Side-chain edits in a nanobody modelled against a MORN repeat protein

The target is a MORN repeat protein from Bacteroidota. The site lies mostly on its β-strands and adjoining loops, and mixes aromatic, aliphatic and charged side chains. Every structure and binding outcome described here is computed, not measured.

Target sequence: MDFNKKNILTVTVIFLQLSCELPKTKNNVVVHYKKITANRELPQGVTINGLKQGLWIDYDTLGHFRSSVSFLNGIENGEFRIFGEFGKLVQKVDIQEGKYNGRFENYGENGKIYAMGNYKNNKKIGDWLYYDDNGVLTEQEKWDNGKMLSKKVFKK

Starting nanobody: QVQLVESGGGLVQAGGSLRLSCAASGYIDPNDAMGWFRQAPGKEREGVAAMQWDGRYTLYADSVKGRFTISRDKGKNTVYLQMDSLKPEDTATYYCAAFLRLLIGDDNAHWGQGTQVTVSS

The predicted pose of the binder on its target:
């Protein structure tokens, strides 16, 4: 049973039976906002008992998305997204327990991926692929535990 | 591992300009970011400007947007911070950093030793 998953209905039933034998606690839930202008605030995320939980969003001075990531008990866990000017997606990366772990994607001005690969615990692994603005593969790297093993450059 | 050495700090009058340089020794991943952070005495370290090493994206703190420009020279393995219209509140030790996250500081960053910038009124 994976207690880190957001699908908690089955876990909730079992946990409620256990909690009948434990003291009930009151959760301090606080919604946090970012002030954009004197009269404009945007929701950022929630803390429960002082720990970030669920999706957290940051904004630029115009109220466009700058970044988003989910938290589990105050630790980043889920897809991290970075946005450039006007909320345009720049980067996506999977995070597990506060570390880059999983797929990494960089996006160009045309909205297409120009770099992608995988991380394990903040270290590059496997194939890393790079593309020009036309989607043509220009470079391939091979990585093992953060060490580049080879690099191949393709020309037109 | 990359090693970072900052230079270009100094004393300047308000309204003046300085250009900071950060020379990196070692590999800089094109998907990683390099940037500048600063810390004034008695204050927390704050991000100033960052750019993805491949040059595609940059970010500035709101307090310096329009006054500071980050750039890099891949041939010299160096990132620069051009600081114009300097104000006394820009007085701080400026640190170069290399890190994974473009827009958010990272506790796993590699840091330089820092260079002092002092802006007199």
């Amino acid at each position: 049973m994976d207690f880190n998953k957001k699908n908690i209905l089955t876990v909730t039933v079992i946990f409620l039976q256990l909690s009948c034998e434990l003291p009930k606690t009151k959760n301090n839930v606080v919604v946090h906002y970012k002030k954009i202008t004197a009269n404009r605030e945007l929701p950022q995320g929630v803390t429960i008992n002082g720990l970030k939980q669920g999706l957290w969003i940051d904004y630029d001075t115009l109220g466009h998305f700058r970044s988003s990531v989910s938290f589990l008990n105050g630790i980043e866990n889920g897809e991290f997204r970075i946005f450039g000017e006007f909320g345009k997606l720049v980067q996506k990366v999977d995070i597990q327990e506060g570390k880059y772990n999983g797929r990494f994607e960089n996006y160009g001005e045309n909205g297409k991926i120009y770099a992608m690969g995988n991380y394990k615990n903040n270290k590059k692994i496997g194939d890393w692929l790079y593309y020009d603005d036309n989607g043509v593969l220009t470079e391939q790297e091979k990585w093992d535990n953060g060490k580049m093993l080879s690099k191949k450059v393709f020309k037109k | 591992q990359v090693q970072l050495v900052e230079s270009g700090g100094g004393l300047v009058q308000a309204g003046g300009s300085l250009r900071l340089s950060c020379a990196a020794s070692g590999y800089i991943d094109p998907n990683d970011a390099m940037g500048w952070f600063r810390q004034a005495p008695g204050k927390e370290r704050e991000g100033v400007a960052a750019m993805q090493w491949d040059g595609r994206y940059t970010l500035y703190a709101d307090s310096v947007k329009g006054r500071f420009t980050i750039s890099r020279d891949k041939g010299k393995n160096t990132v620069y911070l051009q600081m114009d219209s300097l104000k006394p509140e820009d007085t701080a030790t400026y640190y170069c950093a290399a890190f994974l996250r473009l827009l958010i500081g990272d506790d796993n960053a590699h840091w330089g030793q820092g260079t002092q910038v002092t802006v007199s009124s």

Numbering is sequential along each chain rather than by an antibody scheme. In the starting model, the binder's CDR1 reaches target F104, N106, K124, Y130 and W143. CDR2 meets target V90, Y107, Y114 and D133, while CDR3 lies against target R66, E76, F80, I82, Y100 and N122. All edits are in the binder, and each mutant is built on and compared with the running best, initially the starting nanobody.

Applied to the running best, Y27E/P30N/N31S/L59P is predicted to strongly disfavor binding. The mutant has no reliably placed complex. It gives up the Y27 ring against target W143 and the N31 amide that hydrogen-bonds to target N106 and Y130, and puts proline into CDR2. No single edit can be blamed.

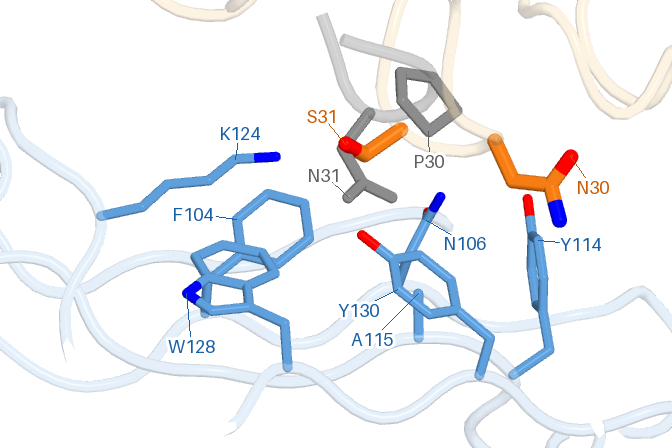
N31S and P30N near target F104, N106 and Y130, with old side chains in gray, new ones in orange and target residues in blue. These views use one predicted model apiece and draw its polar contacts as dashes; a bond that most other predictions lack is treated as absent in the text.

The predicted verdict on L103Y is improved binding. The CDR3 leucine rests against target R66 and I82, whereas tyrosine meets target F80, plausibly a favorable pairing of aromatic rings. Binder R101 also gains contact with target I82, although R56 loses its salt bridge to target D133. This mutant becomes the running best.

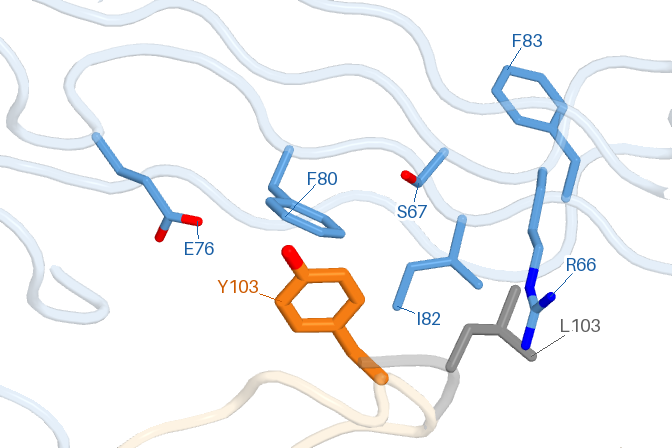
L103Y with target R66, F80 and I82.

R56K is expected to weaken the complex with the target. Both side chains lie against target Y114, but arginine's flat guanidinium may suit the ring better than lysine's amine. Farther away, binder L100 loses target N122 and binder R101 loses target I82.

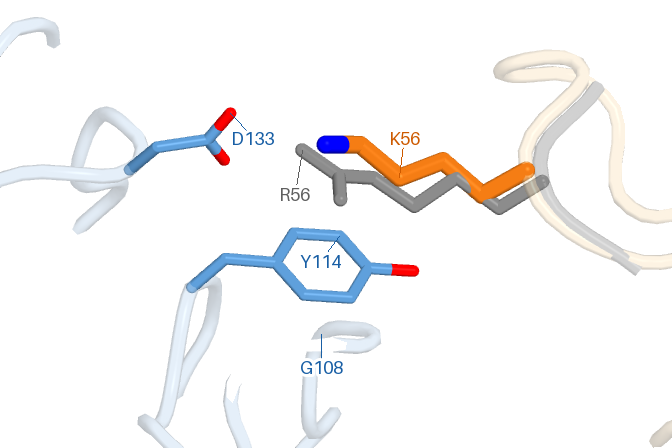
R56K with target Y114 and D133.

L59F, applied to this binder, yields a predicted affinity about equal to that of the running best. The CDR2 leucine touches target R66, while phenylalanine reaches target I82, F83 and G84, and the bridge from binder R56 to target D133 returns. The added contacts bring no clear gain, and the edit is not kept.

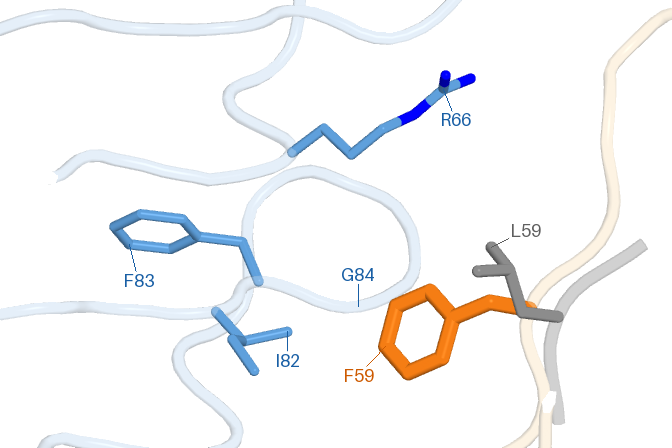
L59F with target R66, I82, F83 and G84.

Engineered into the running best, N31L roughly preserves modelled binding. Asparagine touches target F104 and hydrogen-bonds to target N106 and Y130. Leucine instead nestles among target F104, A115, W128 and Y130, so nonpolar contact appears to compensate for the lost bonds. The running best keeps N31.

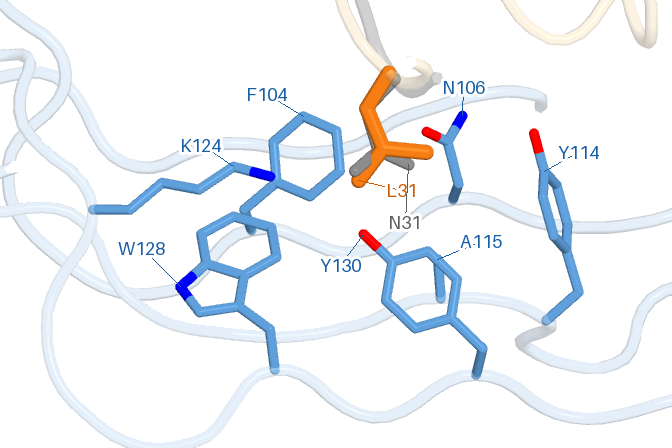
N31L with target F104, N106, A115, W128 and Y130.

Once R101H is in the sequence, predicted affinity is lower. Arginine forms a salt bridge with target E76 and lies along target F80, I82 and Y100. Histidine retains only Y100 of these, turning toward target Q91, F104 and Y119 and hydrogen-bonding to the last. Its ring may fit this spot poorly despite the new partners.

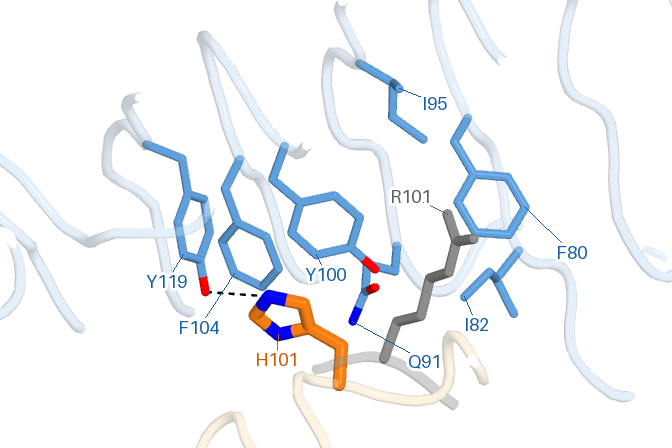
R101H with target F80, Q91, Y100, F104 and Y119.

Applied to the running best, L102R heavily disfavors binding in the prediction. The leucine only grazes target I82, so lost contact hardly explains why the mutant lacks a dependable docking position. A long, charged side chain may be difficult to accommodate in this stretch of CDR3.

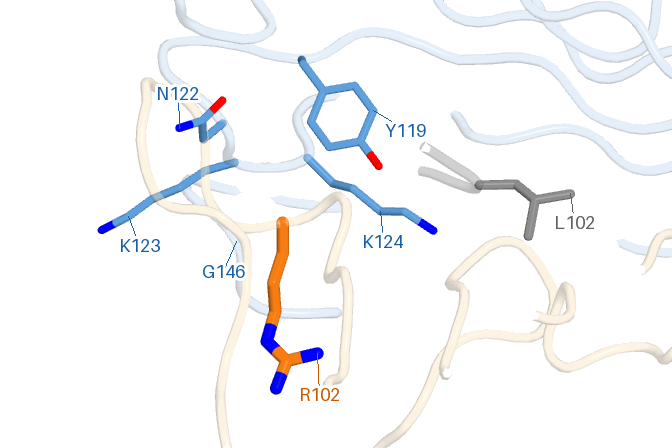
L102R laid onto the earlier design's pose, near target Y119, N122 and K124.

The computed verdict on Q52R/R101P/L102R/Y103L is reduced binding. The binder shifts, and R102 takes over the salt bridge to target E76 and the contact with target F80. P101 meets target Y100, F104 and Y119, while L103 only brushes target I82. R52 trades glutamine's hydrogen bond to target Y114 for one to the target Y107 backbone. Binder D54 also loses its bond to Y114, and binder L100 leaves target Y100 and N122. The individual effects cannot be separated.

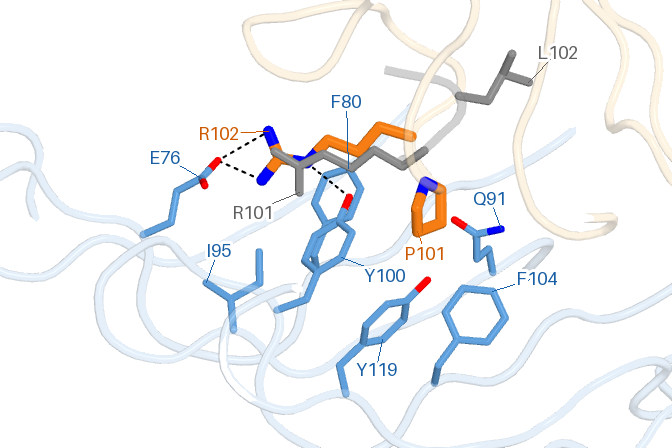
R101P and L102R with target E76, F80, Y100, F104 and Y119.

Y57D is expected to weaken the complex severely. This CDR2 tyrosine lies against target V90 and hydrogen-bonds to the backbone of target Y107. With aspartate, the model finds no trustworthy arrangement, probably because a short, charged group can neither cover the valine nor span the same distance.

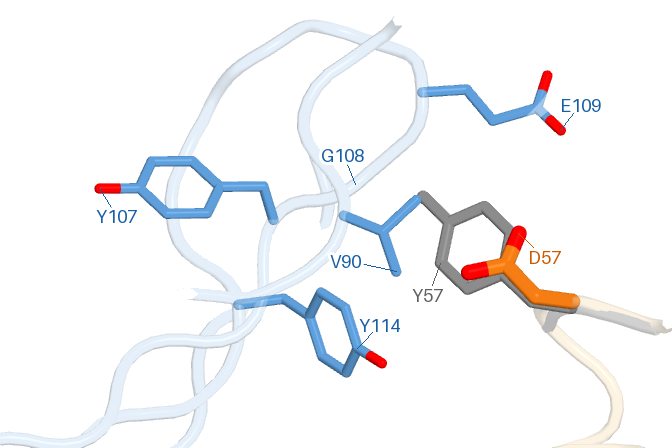
Y57D laid onto the earlier design's pose, near target V90, Y107 and E109.

L100W, applied to this binder, yields a far looser predicted binder. The CDR3 leucine sits against target Y100 and N122, but the tryptophan mutant cannot be docked with confidence. The indole may be too bulky for that space.

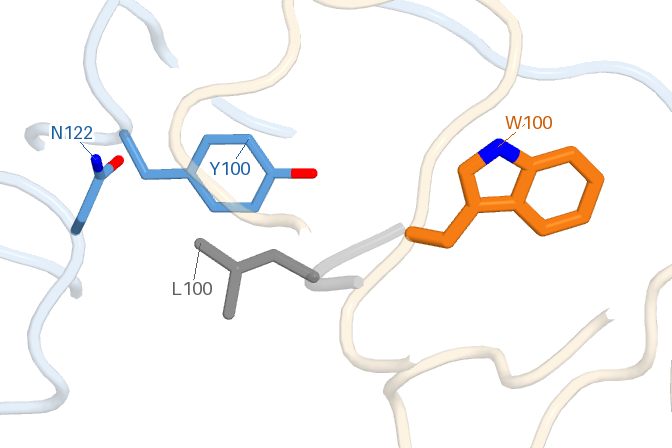
L100W laid onto the earlier design's pose, near target Y100 and N122.

Engineered into the running best, N31D/Y57F/L59F/R101K greatly loosens modelled binding. No reliable complex emerges. The edits put a charge beside target F104, remove the tyrosine hydroxyl near the target Y107 backbone and shorten the partner of target E76. L59F is tolerated alone, which casts suspicion on the other edits or their combination.

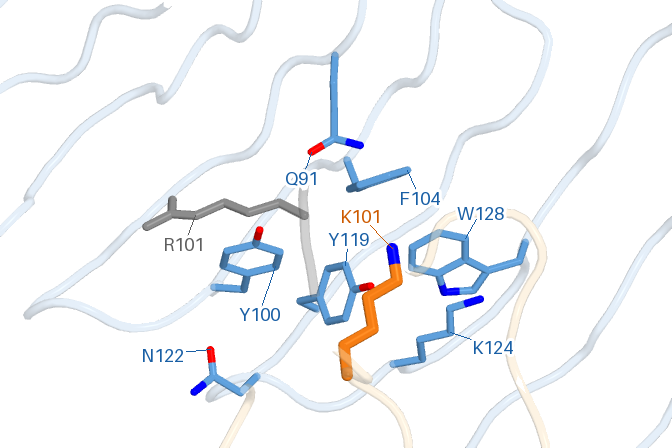
R101K laid onto the earlier design's pose, near target Q91, Y100, F104 and Y119.

Once D54I is in the sequence, expected affinity is about unchanged. Aspartate hydrogen-bonds to target Y114, whereas isoleucine makes nonpolar contact with it. The binder shifts, gaining CDR1 contacts with target W143 and Y130 but losing others, including binder R56 against Y114. These exchanges seem to balance, and D54 stays.

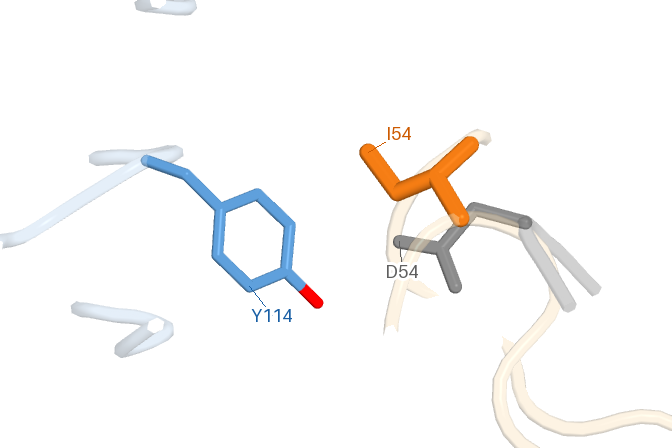
D54I with target Y114.

Applied to the running best, D29Y is predicted to disfavor binding sharply. The CDR1 aspartate forms a salt bridge with target K124, and the tyrosine mutant has no well-supported placement. Loss of the charge, added bulk or both could be responsible.

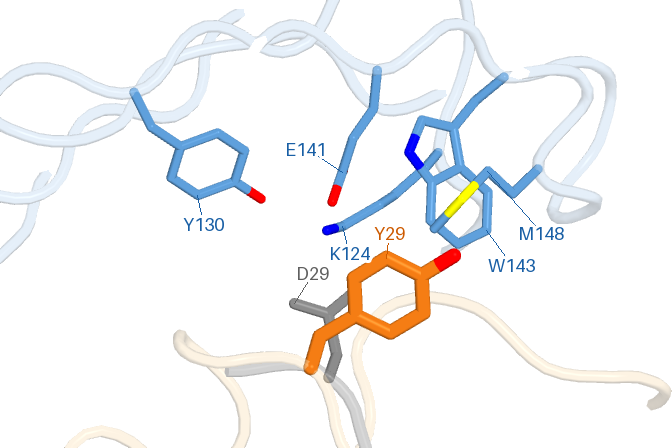
D29Y laid onto the earlier design's pose, near target K124, Y130 and W143.

The predicted verdict on L59N is greatly reduced binding. Leucine leans on target R66, but with asparagine the docking becomes uncertain. Since phenylalanine is tolerated here, the position appears to need hydrophobic character more than an exact shape.

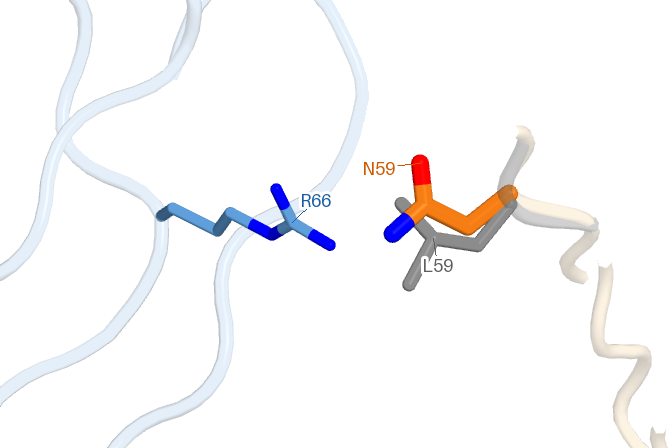
L59N laid onto the earlier design's pose, near target R66.

L100Y is expected to weaken the complex substantially. Leucine's contacts with target Y100 and N122 disappear, and the new tyrosine finds no consistent partner. Together with the tryptophan result, this suggests a space suited to a branched aliphatic side chain but not a large ring.

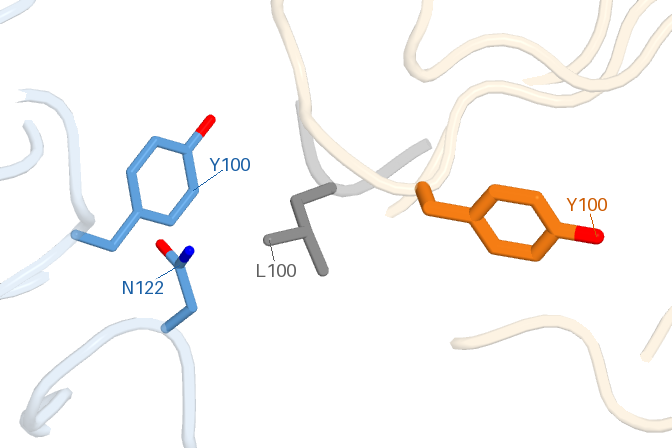
L100Y with target Y100 and N122.

Y57V, applied to this binder, yields a much looser binder in the model. Valine still touches target V90 but cannot hydrogen-bond to the target Y107 backbone. Hydrophobic contact alone thus seems insufficient. Tyrosine's reach and hydroxyl probably matter, consistent with the aspartate and phenylalanine mutants.

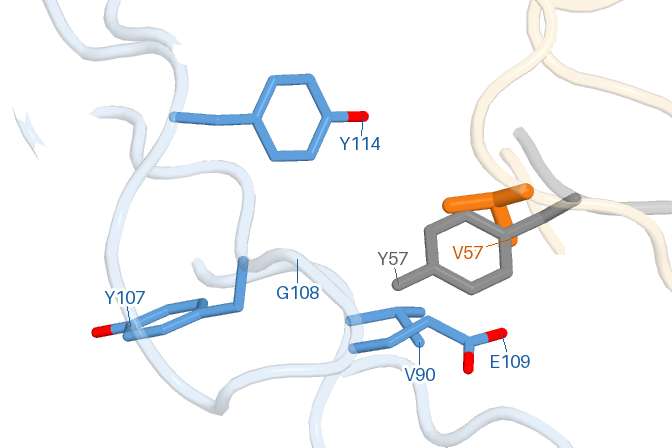
Y57V with target V90, Y107 and E109.

Engineered into the running best, L59F/R101P/Y103L/G105S tightens predicted binding. The binder shifts, and F59 meets target I82. P101 gives up the salt bridge to target E76 but stays against target F80 and I82, and its backbone hydrogen-bonds to target Y100. The restored L103 lies on target K99 and Y100 instead of F80, while S105 has no persistent partner. No edit can be credited alone. R101P and Y103L also occur in the unfavorable mutant carrying Q52R and L102R, so their context appears to matter. This mutant becomes the running best.

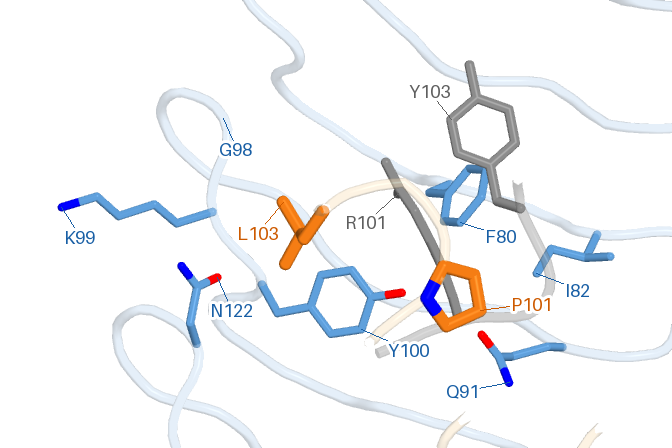
R101P and Y103L with target F80, I82, K99 and Y100.

Once P101G is in the sequence, predicted affinity is higher. Proline's contacts with target F80 and I82 go, and glycine only skims target Q91, Y100 and F104. As the binder shifts, however, the backbone of its L100 hydrogen-bonds to target Y100. Binder L102 moves from target E76 and F80 to I82, and its backbone bonds to target Q91. Glycine's small size and flexibility probably let these neighbors settle against the target. The edit is carried forward.

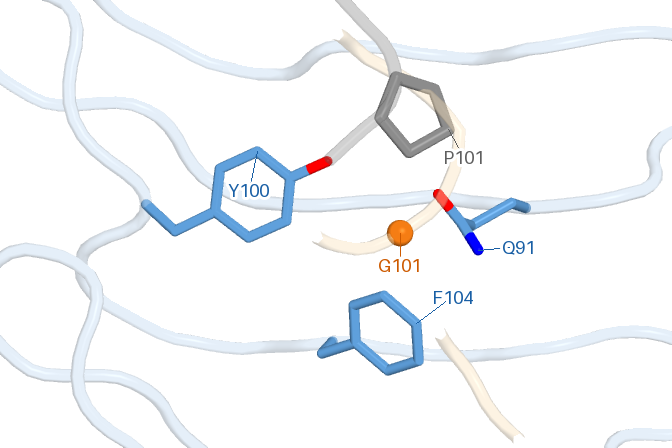
P101G with target Q91, Y100 and F104, the old binder laid onto the new pose.

The best design overall differs from the start by L59F/R101G/G105S. It is predicted to bind far better than the starting nanobody, with a confidently modelled interface.

Final nanobody: QVQLVESGGGLVQAGGSLRLSCAASGYIDPNDAMGWFRQAPGKEREGVAAMQWDGRYTFYADSVKGRFTISRDKGKNTVYLQMDSLKPEDTATYYCAAFLGLLISDDNAHWGQGTQVTVSS

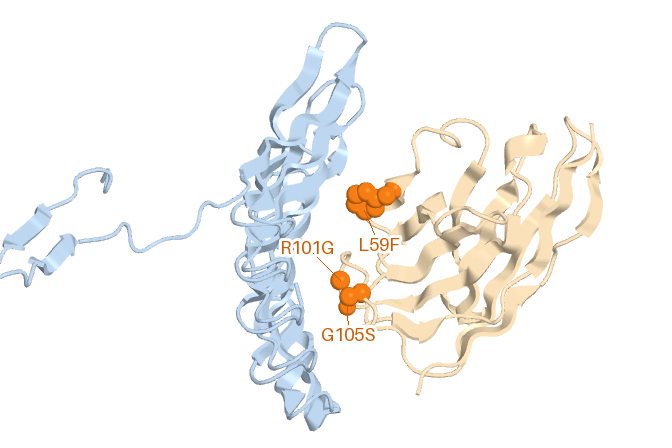
The whole final complex, with the target in pale blue, the binder in pale orange and side chains that differ from the start as orange spheres.

For this target, the predictions favor a CDR3 that brings aliphatic side chains and its own backbone close to the surface. Binder L100 lies against target Y100, Y119 and N122, L102 against target I82 and Q91, and L103 against target F80, I95 and Y100, with all of these leucines making backbone hydrogen bonds. Glycine is preferred to proline at binder position 101, and the original salt bridge there proves dispensable. Binder D107 pairs with target K99.

In CDR2, the predictions favor tyrosine at 57, covering target V90 and bonding to the backbone of target Y107 and E109. They also favor arginine over lysine at 56, beside target Y114, and leucine or phenylalanine at 59. In CDR1, they favor keeping D29 opposite target K124. Binder positions 31 and 54 each accept either the original hydrogen-bonding residue or the aliphatic replacement tested.

The changes to avoid, according to the models, are large aromatics at binder position 100, histidine at 101, arginine at 102, asparagine at 59, tyrosine at 29 and short side chains at 57.